The site on lactoylglutathione lyase posed a mixed chemical problem: a binder had to cover aromatic and aliphatic side chains spread over strands and helices while accommodating the polar and charged groups among them. Swaps were made in a 65-residue minibinder, and the best design at each stage served as the parent sequence. All structures and outcomes were computed predictions, untested by experiment.

Target sequence: MTTDISTYRFNHTMIRVKDPQASLKFYEEILGMKLLNKIDFPNGKFTLYFLGYVRDDVIPESDEEKINYVFSREAVLELTHNWGTESDSNFEYHHGNKEPRGFGHLAISVDNIEAACKRFEDKEIKFIKKLTDGTMKNIAFITDPDGYWVEIIQTGIKDLNT

Starting binder: SRKFRRLSERELEEFEEYLIENFGQNFGPDVLLAYPYAKALARGEEIDDYEEAAADILEEFLENR

Here is the predicted structure of the unmutated complex.
Amino acid sequence: MTTDISTYRFNHTMIRVKDPQASLKFYEEILGMKLLNKIDFPNGKFTLYFLGYVRDDVIPESDEEKINYVFSREAVLELTHNWGTESDSNFEYHHGNKEPRGFGHLAISVDNIEAACKRFEDKEIKFIKKLTDGTMKNIAFITDPDGYWVEIIQTGIKDLNT
Amino acid sequence: SRKFRRLSERELEEFEEYLIENFGQNFGPDVLLAYPYAKALARGEEIDDYEEAAADILEEFLENR
Repeated sequence: MTTDISTYRFNHTMIRVKDPQASLKFYEEILGMKLLNKIDFPNGKFTLYFLGYVRDDVIPESDEEKINYVFSREAVLELTHNWGTESDSNFEYHHGNKEPRGFGHLAISVDNIEAACKRFEDKEIKFIKKLTDGTMKNIAFITDPDGYWVEIIQTGIKDLNT
Repeated sequence: SRKFRRLSERELEEFEEYLIENFGQNFGPDVLLAYPYAKALARGEEIDDYEEAAADILEEFLENR
């Protein structure tokens, strides 16, 4: 029995979210992802949400096809919502960027980072680092509703003088 | 192809508890498919062709109850 590492893919990352309505608004409406699958576990009192970018595909309808679709892709984001955290004012997940530090950030590449960041500012999205801040002029960092950092980068560098 | 009898609503609840006890919230595709299979069985639906790894999880649960 053998394995071929050229077949390996980074399928997904899971993060826990306090308020899935806020998270879905951020990842779907602001960042343009689509909900690929949602699964409730009523006895465990939690829900899993699988998000990703859909271009030309139609999201399958059946449970089996949805699961196969999610797990055959790259760059899926899984959100886990423990029921009740959304109404607990004392609850906060650790985003990893204060002590003790661990998880750093997700990254989303966009077509035009200047336009994307202006759009995010117009929508009052919280920035950790604006595009014009500091020495790294080609990246920005925003936060999702839980304070998880999202790095914004541009797909393909364009020469502004061409 | 593998066949399973209809599950009661109580058995579906027990299966969910079984999955959570064994895997927590860290579910792979086999577990995530086994749960919809169990939900369909609780509704009295027939499944034509089970994914083998997911069916193994369901079968192990039913044999160890």

## Candidate 1: E16V/P29R

Binder E16, in helix 1, touched target F41, P42 and N43 and hydrogen-bonded to the N43 and G44 backbone. Binder P29, in helix 2, lay against target F71. Carrying E16V/P29R, the binder was predicted to attach more firmly, and it became the parent sequence. V16 touched only target N43, while R29 kept the F71 contact and hydrogen-bonded to target N68. Arginine's long stem and polar tip may have suited these neighbours, although neither swap was tested alone.

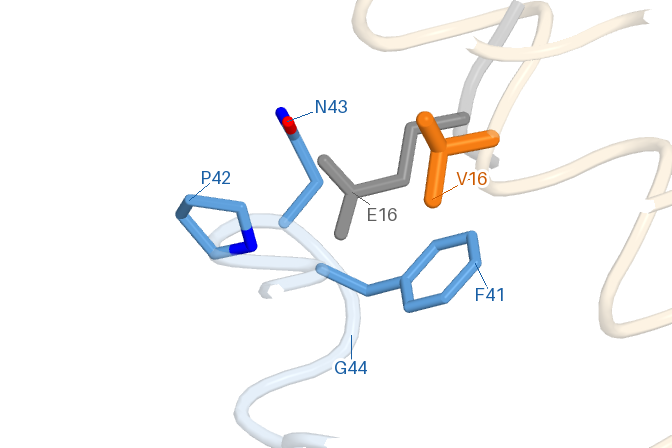
E16V beside target F41, P42, N43 and G44, with the old side chain gray, the new one orange and target residues blue. Here and below, any dashes link polar atoms that lie close in one sampled model; the text follows the consensus of the predictions, so the two can differ.

## Candidate 2: E13R/L32R

Binder E13, in helix 1, grazed target N43, whereas L32, in helix 2, sat among target I39, F41, F50, I67 and F71. Predicted binding deteriorated sharply versus the parent sequence. No reliable complex emerged, plausibly because burying a charge in that hydrophobic cluster was costly.

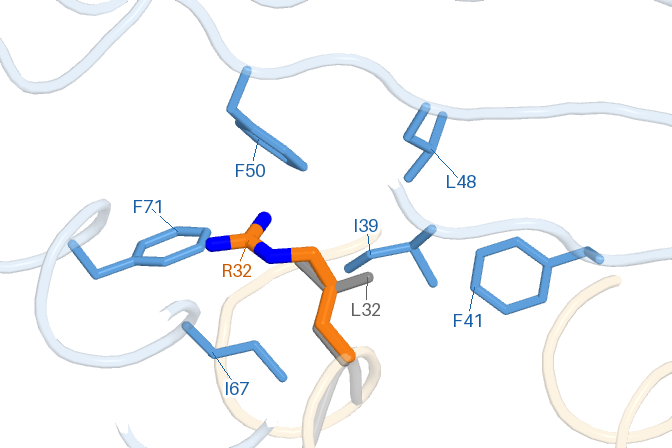
L32R overlaid on the parent pose, with target I39, F41, F50, I67 and F71.

## Candidate 3: E13K/R29E

These swaps reversed the charges of binder E13, near target N43, and R29, which contacted target N68 and F71. The binder was expected to bind far more weakly. Its placement was uncertain, but the shorter, acidic glutamate may have failed to reproduce arginine's contacts.

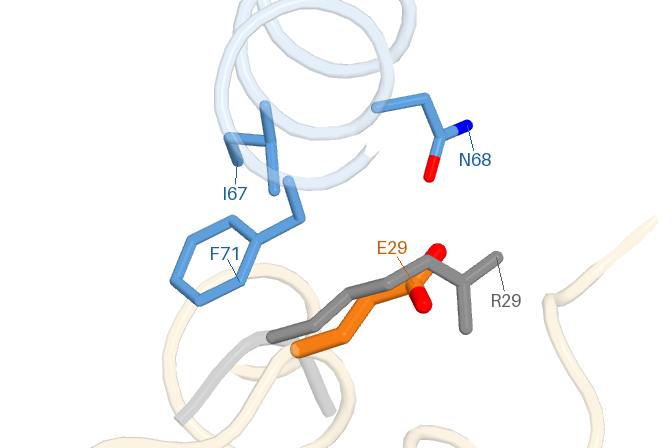
R29E overlaid on the parent pose, with target I67, N68 and F71.

## Candidate 4: R29P/L33Y

Binder R29, the partner of target N68 and F71, reverted to proline, and tyrosine replaced L33, which rested on target E64 and I67. Computed affinity stood far below that of the parent sequence, with no dependable geometry. Because the starting design had docked with P29, the bulky tyrosine was a reasonable suspect.

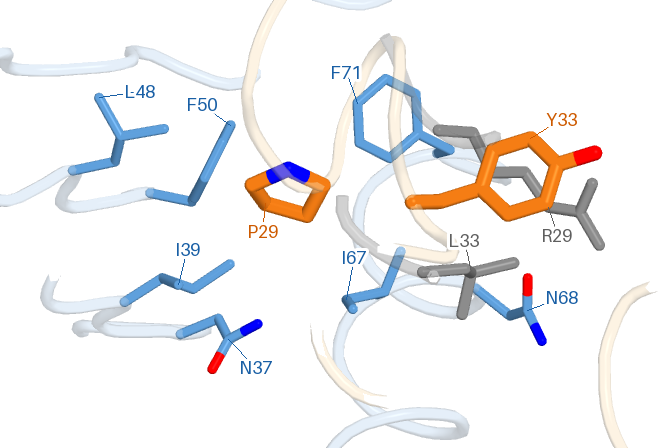
R29P/L33Y overlaid on the parent pose, with target residues including I67, N68 and F71.

## Candidate 5: F27W/R29M

Binder F27, in the loop between helices 1 and 2, met target F41 and F46, while R29 engaged target N68 and F71. The pair appeared highly detrimental to modelled binding. New contacts could not be assigned. Tryptophan may have crowded the target's rings, and methionine lacked arginine's hydrogen-bond donors.

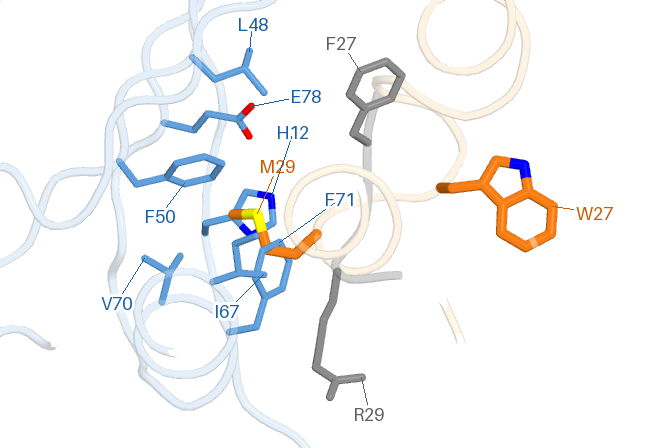
F27W/R29M overlaid on the parent pose, with target residues including L48, F50, I67 and F71.

## Candidate 6: F27N/L32M/Y37M

Binder F27 touched target F41 and F46, L32 occupied the hydrophobic cluster, and Y37, in helix 2, hydrogen-bonded to target E64. Predicted binding was sharply down against the parent sequence. The binder found no clear position, perhaps because it had lost both aromatic packing and the tyrosine hydroxyl.

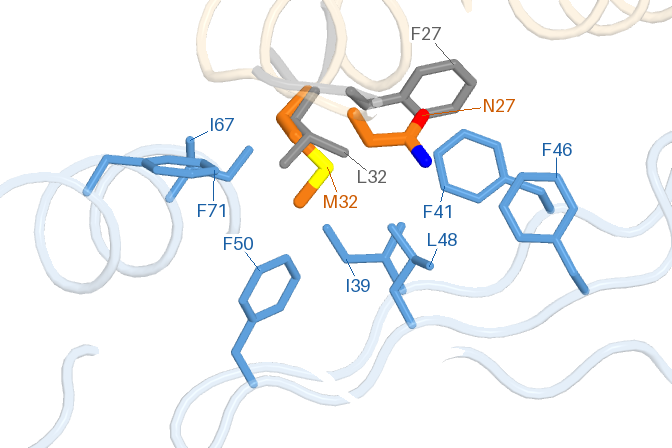
F27N/L32M with target I39, F41, F46, L48, F50, I67 and F71.

## Candidate 7: F27I/L32M

Isoleucine replaced binder F27 beside target F41 and F46, and methionine replaced L32 in the cluster. With both, the binder was predicted to attach much less firmly. Its orientation was unresolved even though both side chains remained nonpolar, suggesting that shape mattered as well as hydrophobicity.

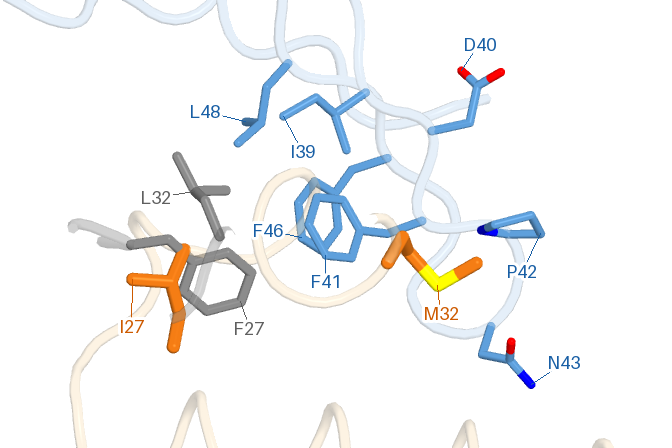
F27I/L32M overlaid on the parent pose, with target residues including I39, F41 and F46.

## Candidate 8: F27Q/L32V

Binder F27 and L32, which shared target F41, became glutamine and valine. Following these swaps, modelled binding was much weaker. No trustworthy interface formed. Glutamine probably matched the aromatic surface poorly, and valine may have been too short to fill the cluster.

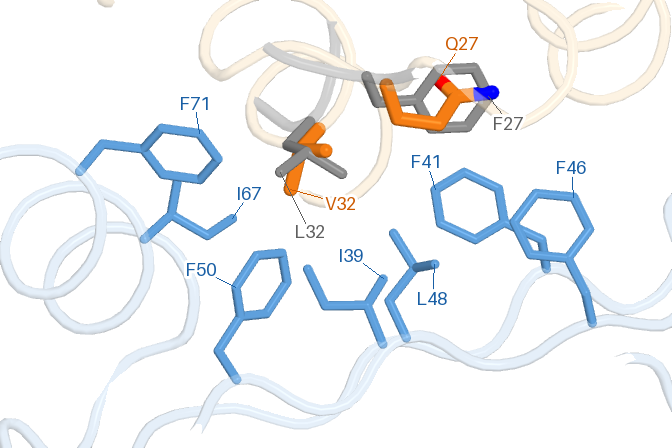
F27Q/L32V with target I39, F41, F46, L48, F50, I67 and F71.

## Candidate 9: R29N/L33A

Binder R29 and L33 together covered target E64, I67, N68 and F71. Predicted affinity fell far below that of the parent sequence. The complex was poorly defined, possibly because the shortened side chains no longer reached this helical surface.

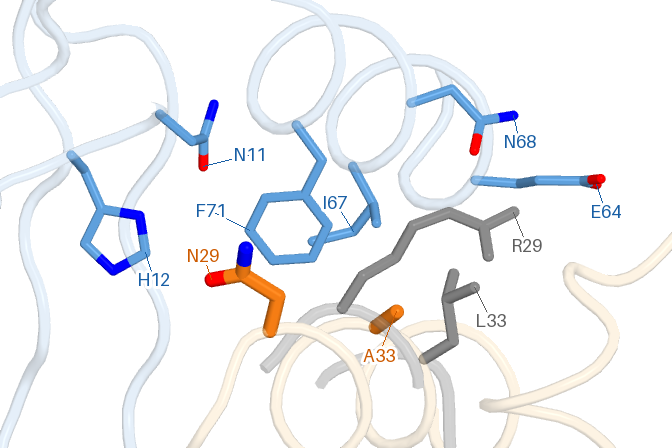
R29N/L33A with target residues including E64, I67, N68 and F71.

## Candidate 10: E13D/I20E

In binder helix 1, E13 brushed target N43 and I20 leaned on target F46. The swaps appeared severely detrimental to computed binding. Although the docking was unreliable, a carboxylate against the F46 ring seemed a likelier cause than shortening the peripheral E13.

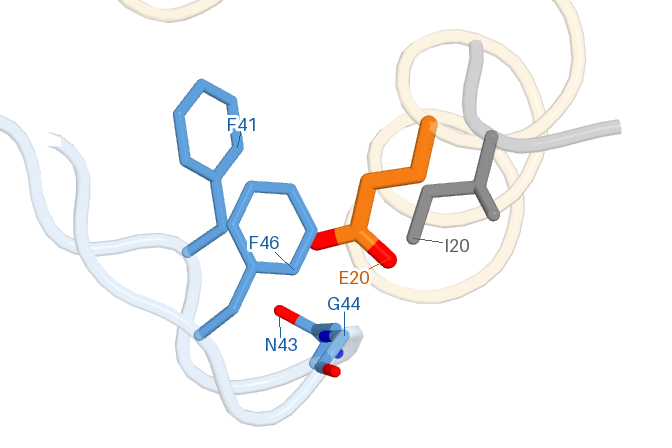
I20E overlaid on the parent pose, with target F41, N43, G44 and F46.

## Candidate 11: I20V/L33W

Binder I20, against target F46, was trimmed, and L33, against target E64 and I67, was enlarged. Predicted binding was down steeply, and no convincing arrangement remained. Fitting an indole into leucine's space was probably more disruptive than removing one carbon from isoleucine.

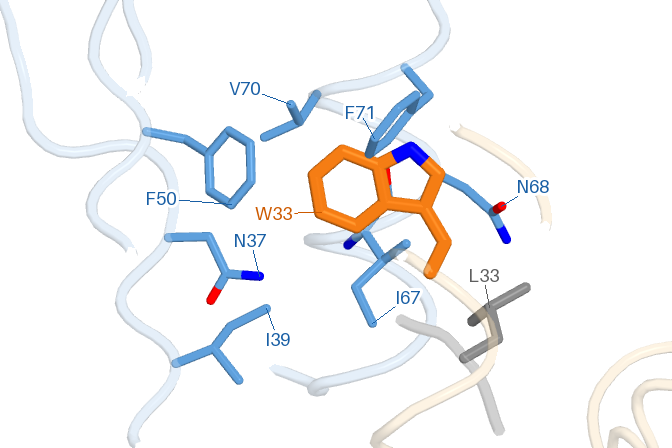
L33W overlaid on the parent pose, with target residues including I39, F50, I67 and F71.

## Candidate 12: R29L/L32W/Y35M

Along binder helix 2, R29 met target N68 and F71, L32 filled the cluster, and Y35 touched target I39 and F41. Carrying all three swaps, the binder was expected to hold far less firmly. Its contacts were indeterminate. Tryptophan may have overfilled the cluster, though losing the arginine or tyrosine could also have contributed.

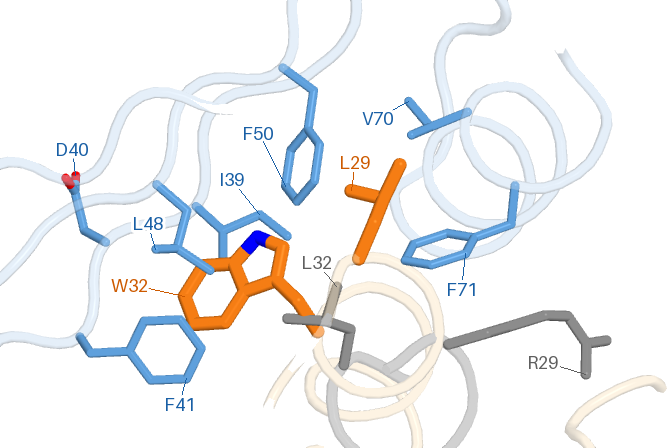
R29L/L32W overlaid on the parent pose, with target residues including I39, F41, F50 and F71.

## Candidate 13: I20F/L32F/E51Y

Aromatic residues replaced binder I20 at target F46, L32 in the cluster, and loop residue E51 near the similarly charged target E64. Modelled binding deteriorated greatly, leaving no credible pose. Any relief of charge repulsion was apparently outweighed, perhaps by crowding from the new rings.

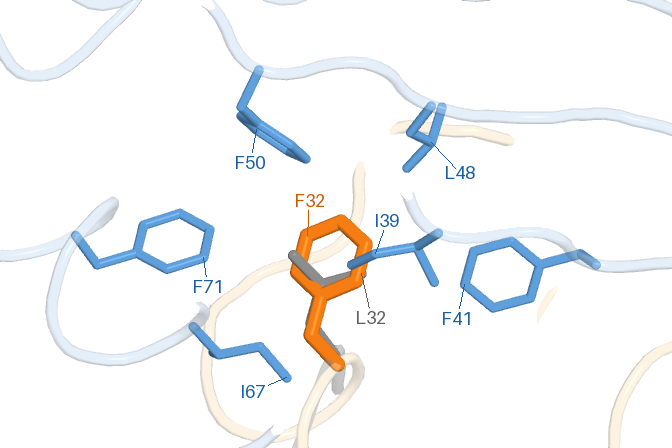
L32F with target I39, F41, L48, F50, I67 and F71.

## Candidate 14: P36L/N64G

Binder P36, in helix 2, touched target D63 and I67, while binder N64, near the C-terminus, made no lasting contact. Following P36L/N64G, the binder was predicted to bind much more strongly and became the parent sequence. L36 kept proline's partners and added target E64, and binder Y35 gained a hydrogen bond to the target D40 backbone. Binder G64 stayed unengaged. Leucine may have improved both packing and helix geometry, but its effect was not isolated.

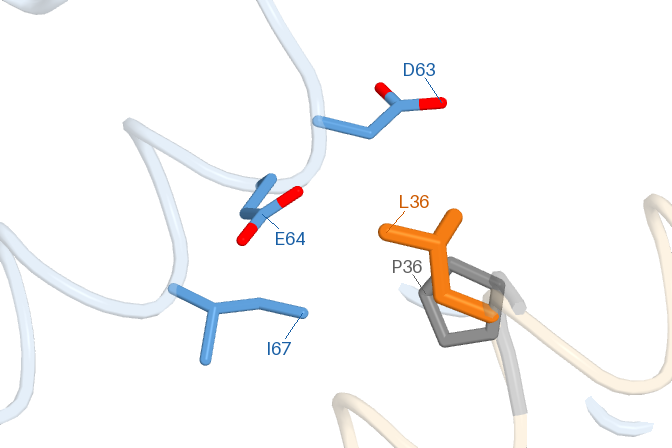
P36L with target D63, E64 and I67.

## Candidate 15: Q25G/L33F

Binder loop residue Q25 hydrogen-bonded to target R16 and N82 and touched F46, while binder L33 met target E64 and I67. Computed affinity stood far below that of the new parent sequence. The binder could not be placed securely. Glycine removed the bonding amide, and phenylalanine may have fitted poorly in leucine's place.

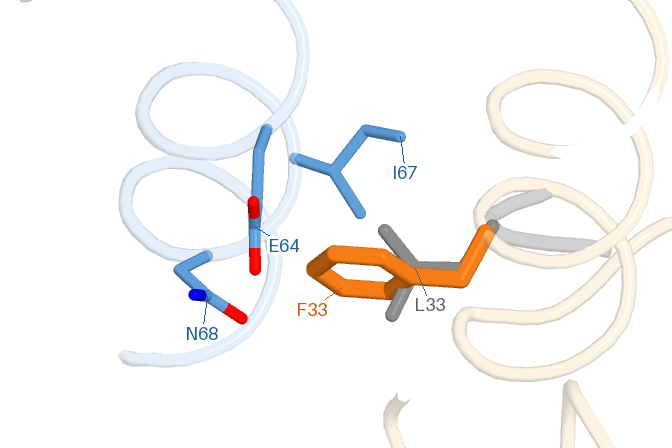
L33F with target E64, I67 and N68.

## Candidate 16: E17A/I20V/D49V

Binder I20 contacted target F46, whereas E17, in helix 1, and D49, in a loop, had no consistent partners. The combination appeared beneficial to predicted binding and was retained. V20 still met F46, A17 and V49 made no steady contacts, and binder Y37 gained packing against target E64. These small changes did not clearly explain the gain, although removing two acids may have eased long-range repulsion from the target's acidic residues. Tolerance of V20 here pointed to L33W as the likelier problem in candidate 11.

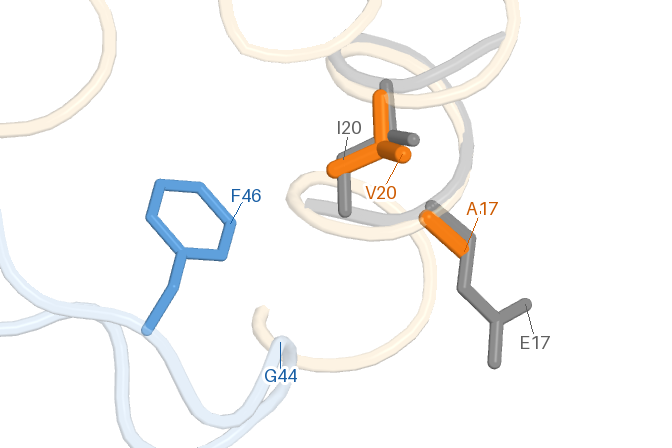
E17A/I20V with target G44 and F46.

## What the predictions favored

The best design was candidate 16, which carried E16V/E17A/I20V/P29R/P36L/D49V/N64G. It was predicted to bind far better than the start, through a confidently modelled interface.

Final binder: SRKFRRLSERELEEFVAYLVENFGQNFGRDVLLAYLYAKALARGEEIDVYEEAAADILEEFLEGR

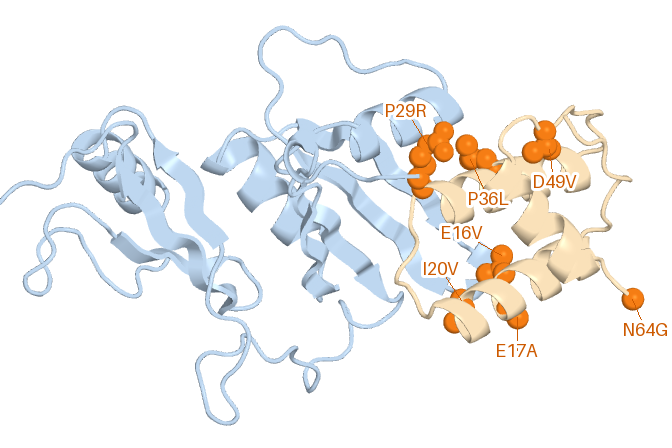
The final complex, with the target pale blue, the binder pale orange and side chains differing from the start as orange spheres.

The predictions favored a closely fitted nonpolar centre. Binder L32 sat among target I39, F41, F50, I67 and F71, with binder F27 against target F41 and F46. A branched aliphatic residue at binder position 20 also covered F46, and leucines at 33 and 36 lay along target E64 and I67.

Around this centre, the favored design used hydrogen bonds: binder Q25 to target R16 and N82, R29 to target N68, Y35 to the target D40 backbone, and Y37 to target E64.

The predictions disfavored every candidate that replaced binder F27, L32, L33 or the acquired R29, including some conservative changes. They also disfavored those with a charge or ring at position 20 or glycine at 25. Because swaps always came in groups, these preferences for individual positions remained inferences.